# A nanobody against the helical face of a bAvd-like protein

A glutamate flanked by leucines and a valine marks this helical site on a bacterial bAvd-like domain-containing protein. All structures and binding effects here are model predictions, and experiments might show otherwise.

Target: MSLDKLQVYTKTSDYMCWLFPITTAFPKAQRFVLAQRIENTVLSIIECIIESNASRQKVPLIRQALTKLEVLQVLMRFAKDQRFVSLKQYEISSQRLAEIGRLLGGWMRQARQHESRSNPHAQSKPLGGQFGNPG

Starting nanobody: QVQLVETGGGLVQAGGSLRLSCATSGFISYFSKTGWYRQAPGKERELVASITSDDTTKYADSVKGRFTISRDNAKNTISLEMNSLKPDDTAVYYCNIKSLIYDDGDNWGQGTQVTVSS

Here is the predicted structure of the unmutated complex.
């Protein structure tokens, strides 16, 4: 699918464009640590989305994007606590990241359904230890 | 899968205090809302207090100023400090975590009974 037709890509790209002027305005000392980490995390999410769009096995990549989204929310909270991001900016960021998270979750559910259709024989097998429990 | 265990309920006289505790296990999304709900016999379950991952709190009008919700991330607990208890506070109190980004079922504990006598 073209990236410009993929809503999760468009929303994440728009978020990045909104965010980067804000992180550029961080105090100089924090730009090399916190701001850079925030920016790299957003870029990593975008990379996961692009790779997932090109992959037949999407679920692991979407899960990785969701994990990075959790990290990004924590980093934005740190920025708000340090007053590098205003309370209003943090609220906007949290709402936009939650929307991106819902889009990633929906995409993962769709990808799981398609993977099940592509391999119907594996679905019919009863498998013990199906959850990633060590042992 | 997140597990929730409520403790701290009991019988108390009006004007008294109780502290409810909700022990949690498993990963809790930073895109979630954690809260205490209560249900009196014959009534619908209602929100009492909620707290987000950034410690923003919300209270029902009926408990505002009397109840305090707090989170201890080191102990994985959500607490409800209940002061100036009234007979109208008698209910089963439930801890709940609701995801803002995952379309999964609600996570509820078994609840803990709070009874406030006159």
């Amino acid at each position: 699918m073209s990236l410009d037709k993929l809503q999760v890509y468009t929303k994440t790209s728009d978020y990045m464009c909104w965010l980067f002027p804000i992180t550029t305005a961080f105090p100089k000392a924090q730009r090399f640590v916190l701001a850079q980490r925030i920016e790299n995390t957003v870029l990593s999410i975008i990379e996961c989305i692009i790779e997932s769009n090109a992959s037949r096995q999407k679920v692991p990549l979407i899960r990785q994007a969701l994990t990075k989204l959790e990290v990004l929310q924590v980093l934005m909270r740190f920025a708000k606590d340090q007053r590098f991001v205003s309370l209003k900016q943090y609220e906007i960021s949290s709402q936009r990241l939650a929307e991106i998270g819902r889009l990633l979750g929906g995409w993962m559910r769709q990808a799981r359904q398609h993977e099940s259709r592509s391999n119907p024989h594996a679905q019919s097998k009863p498998l013990g230890g199906q959850f990633g429990n060590p042992g | 899968q997140v597990q929730l265990v409520e403790t701290g309920g009991g019988l108390v006289q009006a004007g008294g205090s109780l502290r409810l505790s909700c022990a949690t296990s498993g990963f809790i999304s930073y895109f979630s809302k954690t809260g205490w709900y209560r249900q009196a016999p014959g009534k619908e379950r209602e929100l009492v207090a909620s707290i987000t991952s950034d410690d923003t709190t919300k209270y029902a009008d009926s408990v505002k100023g009397r109840f305090t919700i707090s989170r201890d991330n080191a102990k994985n607990t959500i607490s409800l400090e209940m002061n100036s208890l009234k007979p109208d506070d008698t209910a089963v109190y439930y801890c709940n975590i609701k995801s803002l980004i995952y379309d999964d079922g609600d996570n509820w504990g078994q609840g803990t009974q709070v009874t406030v006598s006159s």

Both chains are numbered sequentially, without an antibody scheme. Initially CDR1 covered that glutamate, the target's Glu70, while CDR2 lay by target Arg77 and Tyr90, and CDR3 reached target Leu66 and Arg102. Each mutant was built on the best design so far and compared with it.

## The starting contacts of the three loops

The first mutant was D54W+S99N. The nanobody's Asp54 had rested against target Tyr90, while Ser99 had no steady partner. With these mutations, the complex was predicted to form less readily. No reliable pose emerged, leaving the cause open.

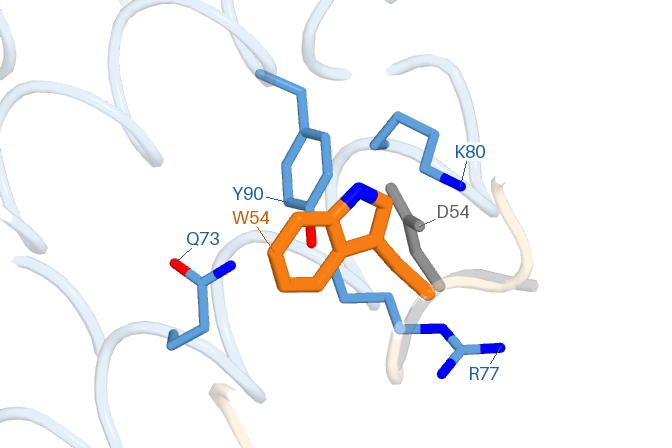
D54W overlaid on the earlier pose near Arg77 and Tyr90, with the old side chain gray, the new one orange and target residues blue. Throughout, dashed lines are the polar contacts of just the one model drawn; some don't hold up in repeat predictions, and the text doesn't count them.

Y30M+F31I replaced two CDR1 aromatics. Tyr30 had packed against target Glu70, Gln73 and Val74, its backbone hydrogen-bonding to Glu70; Phe31 had touched target Leu69, Glu70, Gln73, Leu97 and Ala98. The modelled interaction became weaker, with no convincing placement. Aliphatic side chains may cover this surface less well than flat rings.

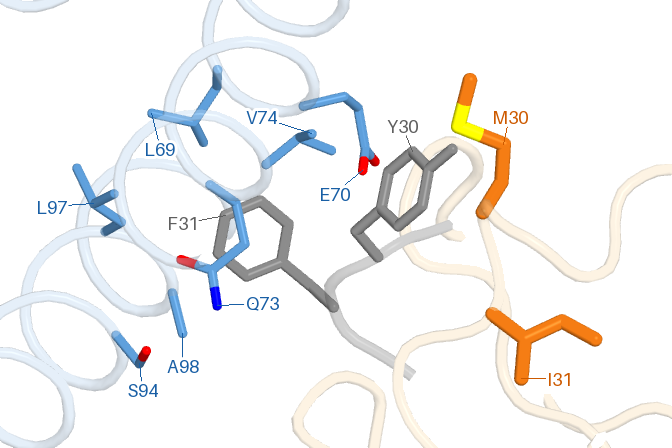
Y30M+F31I overlaid on the earlier pose around target Glu70, Gln73 and Leu97.

S53D+L100H changed residues whose backbones hydrogen-bonded to the target, Ser53 to Arg77 and Leu100 to Arg102. The pair weakened predicted binding. The pose was uncertain, and neither mutation could be singled out.

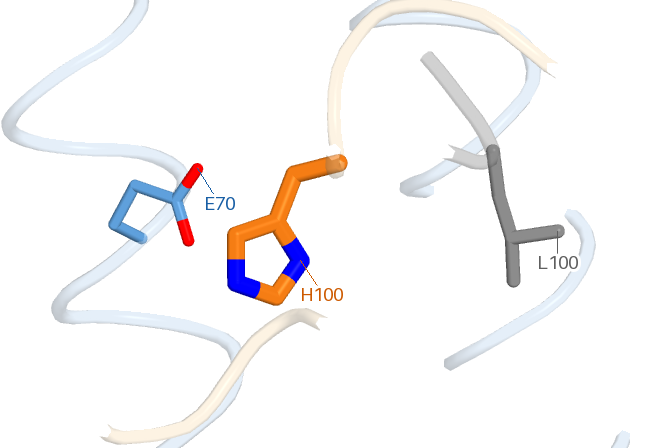
L100H overlaid on the earlier pose near target Glu70.

Y30R+F31L returned to the rings around target Glu70 and Gln73. It yielded a looser binder in the model, without a dependable pose. Arginine might have paired with the glutamate, but apparently nothing made up for losing both rings.

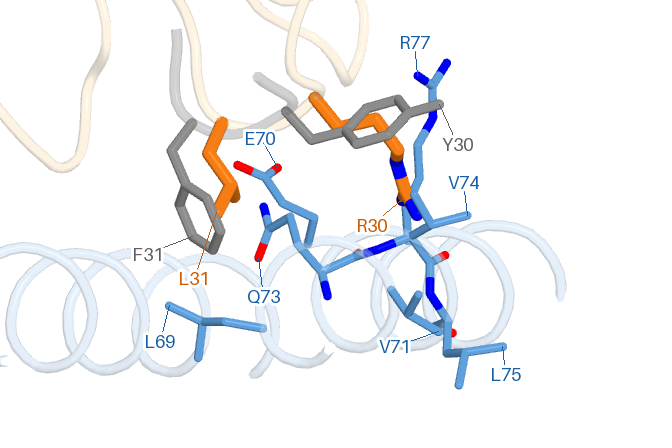
Y30R+F31L overlaid on the earlier pose beside target Glu70, Gln73 and Val74.

D54W+D104P combined a change beside target Tyr90 with one at CDR3's Asp104, which had no steady contact. This mutant was predicted to bind far better and became the best design so far. In a shifted pose, Trp54 lay across target Tyr90, Ser94, Gln95 and Ala98, and Pro104 grazed target Arg109. The indole plausibly buried more surface while proline stiffened CDR3. Since D54W had lost alongside S99N, the accompanying mutation evidently mattered.

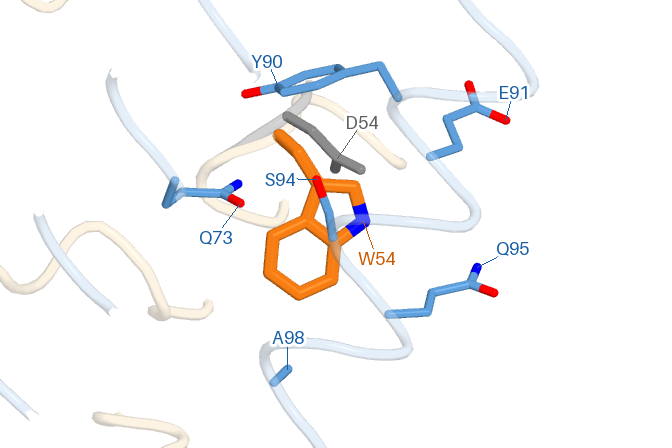
D54W against target Tyr90, Ser94, Gln95 and Ala98, with the old binder overlaid on the new pose.

## CDR3 and the aromatic contacts

K98I+Y102G altered the nanobody's Lys98, which had no lasting contact, and Tyr102, which packed against target Leu66 and hydrogen-bonded to Glu70. As a binder, the mutant was predicted to be far inferior. It could not be placed confidently, so lost contacts and altered loop shape could not be told apart.

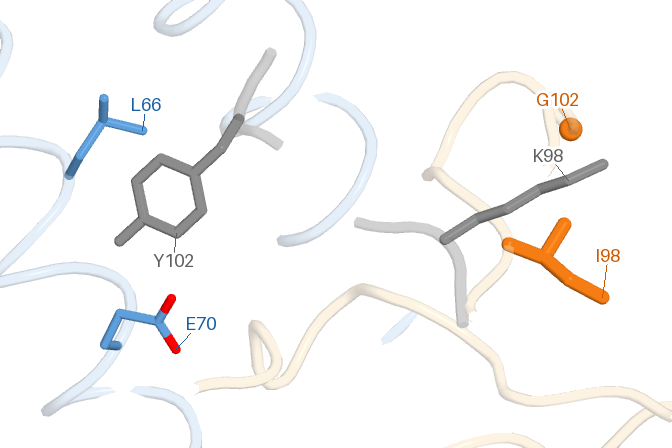
K98I+Y102G overlaid on the earlier pose near target Leu66 and Glu70.

F31L+D103P replaced the ring lying by target Leu69 and Leu97, and an aspartate salt-bridged to target Arg109. The complex was expected to form far less readily. No trustworthy pose remained; reduced packing and the missing charge could both have contributed.

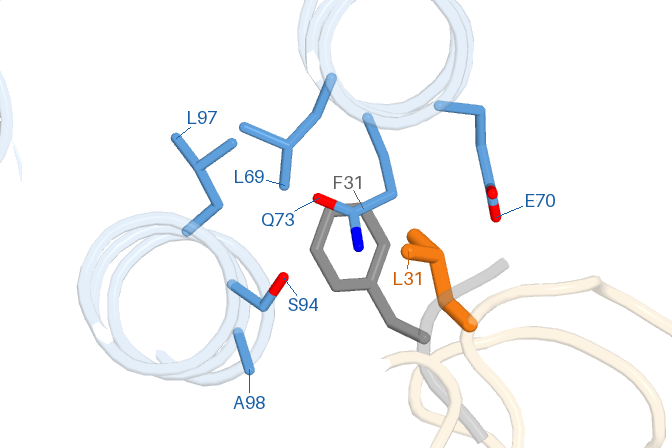
F31L overlaid on the earlier pose among target Leu69, Gln73 and Leu97.

F31L+D106N paired the same ring substitution with a change at Asp106, which made no steady target contact. The computed interaction was far weaker, again without a settled pose. With so mild a partner, suspicion fell on Leu31, which probably filled the space less well than phenylalanine.

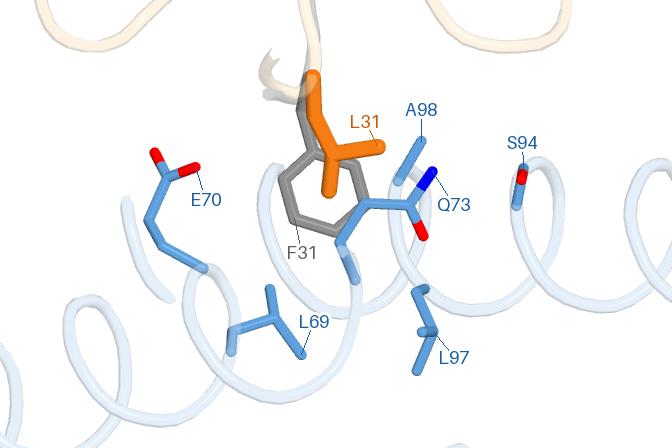
F31L overlaid on the earlier pose near target Glu70, Leu97 and Ala98.

Y30N+W54H exchanged the tyrosine over target Glu70, Gln73 and Val74, and the tryptophan spanning target Tyr90 to Ala98. Predicted binding became far weaker, and the pose was unreliable. Smaller, more polar side chains likely gave up buried surface at both patches.

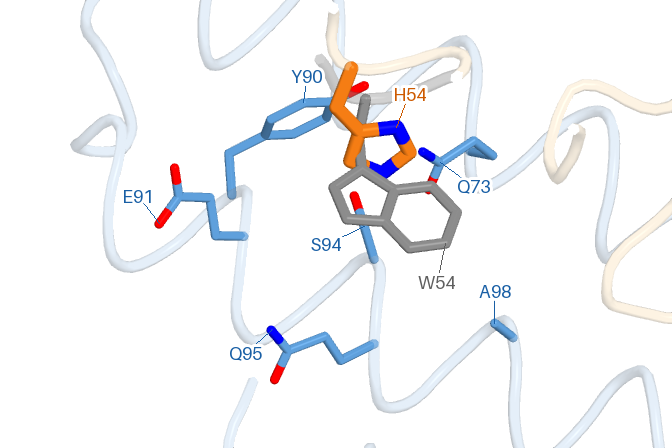
W54H beside target Tyr90, Ser94, Gln95 and Ala98.

D106F+N107D lay at the end of CDR3, where Asp106 had no regular partner and Asn107 only brushed target Gln130. It yielded a much looser binder in the model. The pose moved and neither new residue engaged the target, so the contacts did not explain the size of the loss.

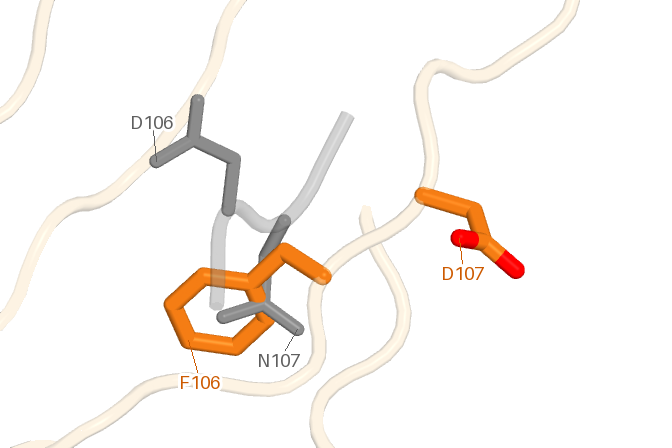
D106F+N107D with the old binder overlaid on the new pose and no target residue close enough to draw.

D55G+Y102G removed Asp55, by now without a steady contact, and the tyrosine touching target Leu66 and Glu70. The mutant was predicted to bind better and was carried forward. Gly55 made no contact, but in a shifted pose the nanobody's Gly102 hydrogen-bonded through its backbone to target Arg109 and to the backbone of target Gly101. Nanobody Ile101 gained packing against target Glu70, while Asp103 lost its salt bridge to target Arg109. Glycine probably let the loop approach the helix closely. The earlier loss with Y102G may therefore have reflected K98I, or the absence of D55G.

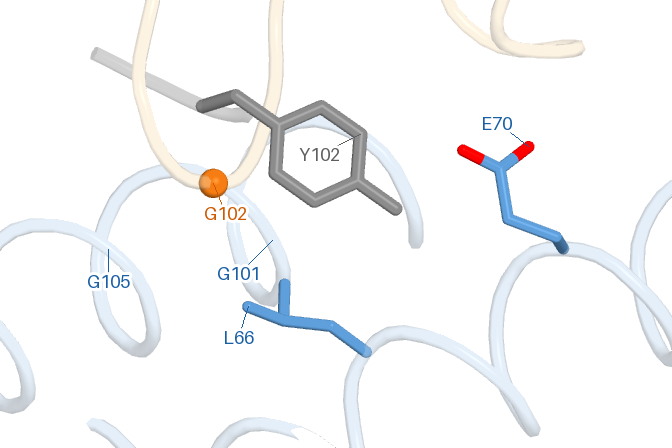
Y102G near target Leu66, Glu70, Gly101 and Gly105.

## Around Glu70 and Arg77

F27K+S29R put positive charges where Phe27 had packed against target Glu70 and Ser29 had hydrogen-bonded to it. The mutant was far inferior in predicted binding and had no credible pose. Long cationic side chains apparently could not replace those close contacts, despite the complementary charge.

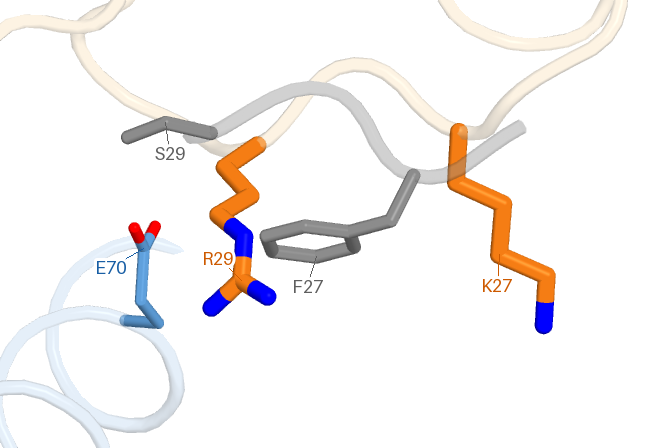
F27K+S29R overlaid on the earlier pose beside target Glu70.

S53D+G105T changed the nanobody's Ser53 and Gly105, neither then in steady contact. The complex was predicted to form more readily, and both mutations were kept. The pose adjusted and Asp53 formed a salt bridge with target Arg77, while Thr105 found no partner. That charge pair was the likeliest benefit, although S53D had lost earlier, with L100H and in a different background.

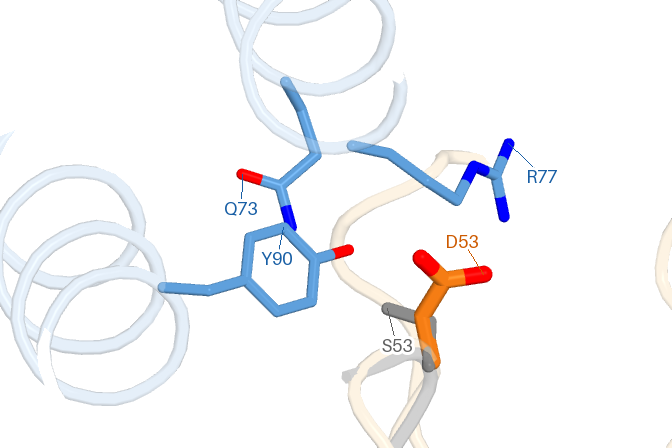
S53D near target Gln73, Arg77 and Tyr90.

S29G+D53E removed the serine hydroxyl at target Glu70 and lengthened the acid paired with target Arg77. The modelled interaction was far weaker. Yet in the shifted pose Glu53 kept the salt bridge, packed against Arg77 and hydrogen-bonded to target Gln73 and Tyr90, and Trp54 gained contact with target Ala98. Gly29 had no steady contact. The lost hydrogen bond or a floppier CDR1 may have outweighed the additions, though Glu53 could not be cleared.

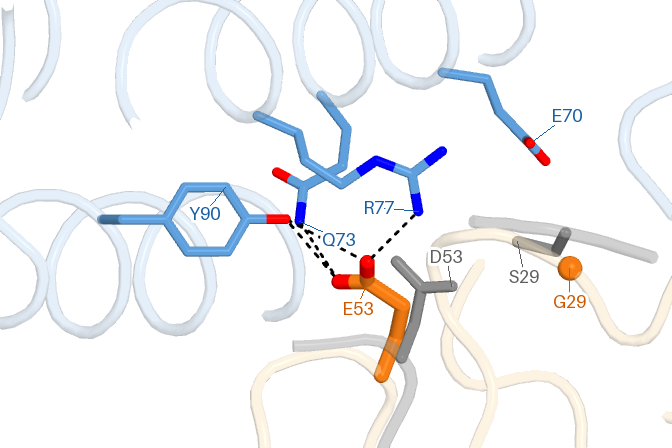
S29G+D53E near target Glu70, Gln73, Arg77 and Tyr90.

Y30F+D106Y took the hydroxyl off the ring over target Glu70, Gln73 and Val74, and replaced the unengaged Asp106. Predicted binding was weaker. Phe30 retained the tyrosine's contacts and added target Arg77, while Tyr106 had no steady partner. As the pose shifted, however, nanobody Ile101 lost target Leu66, Gly102 lost its bond to target Gly101, and Asp103 lost a salt bridge with target Arg112. A displaced CDR3 seemed the likely cost.

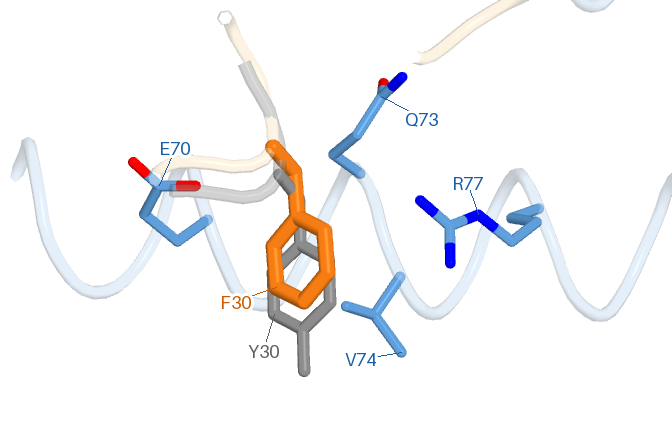
Y30F beside target Glu70, Gln73, Val74 and Arg77.

Y30F+K33E combined that same ring change with a charge reversal at Lys33, which had no steady target contact. It yielded a tighter predicted binder and was retained. With another pose shift, Phe30 kept the tyrosine's contacts and nanobody Ile101 gained target Leu69. Glu33 made no steady contact, but may have suited the arginine-rich face at longer range. The hydroxyl appeared dispensable, which pointed to D106Y in the preceding loss.

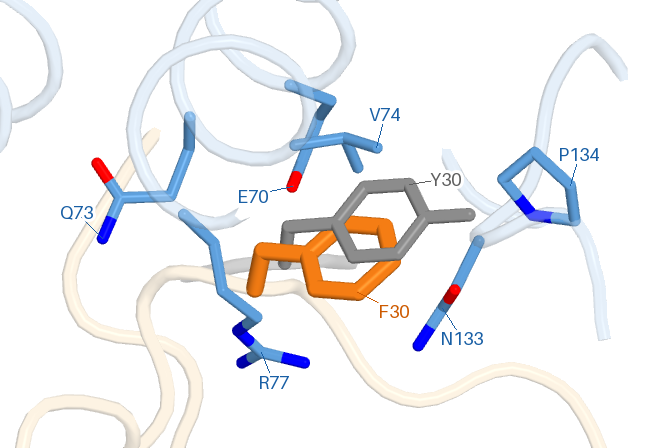
Y30F against target Glu70, Gln73 and Val74, with Arg77 nearby.

## The whole interface

The best design overall carried Y30F+K33E+S53D+D54W+D55G+Y102G+D104P+G105T. It was predicted to bind far better than the starting nanobody, with a confidently modelled interface.

Final nanobody: QVQLVETGGGLVQAGGSLRLSCATSGFISFFSETGWYRQAPGKERELVASITDWGTTKYADSVKGRFTISRDNAKNTISLEMNSLKPDDTAVYYCNIKSLIGDPTDNWGQGTQVTVSS

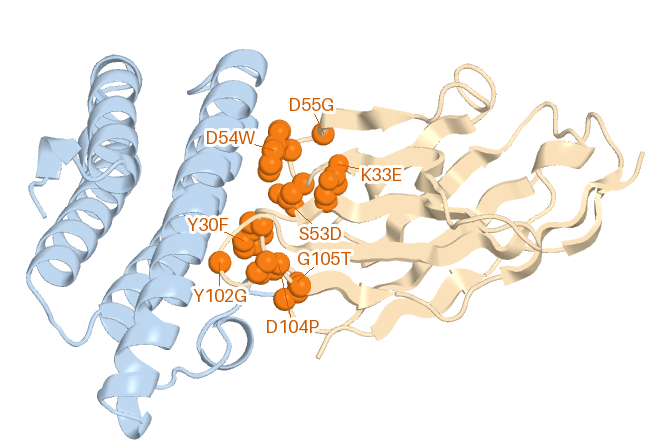
The final complex, with the target pale blue, the nanobody pale orange and the mutated side chains as orange spheres.

The predictions favor aromatic rings at nanobody positions 30 and 31, covering target Leu69, Glu70, Gln73, Val74, Leu97 and Ala98, with Ser29 hydrogen-bonding to Glu70. In CDR2 they favor a short acid at 53 for target Arg77 and tryptophan at 54 against target Tyr90 and Ser94. In CDR3 they favor hydrophobic Ile101 against target Leu66 and Leu69, glycine at 102 for close backbone bonding, Asp103 facing target Arg112, and Pro104 against target Arg109.

Because mutations came in pairs, these preferences remain inferences. The predictions argue against non-aromatic replacements at nanobody positions 30 and 31, shrinking Trp54, losing Ser29, crowding target Glu70 with long positive side chains, and placing aromatics at nanobody position 106.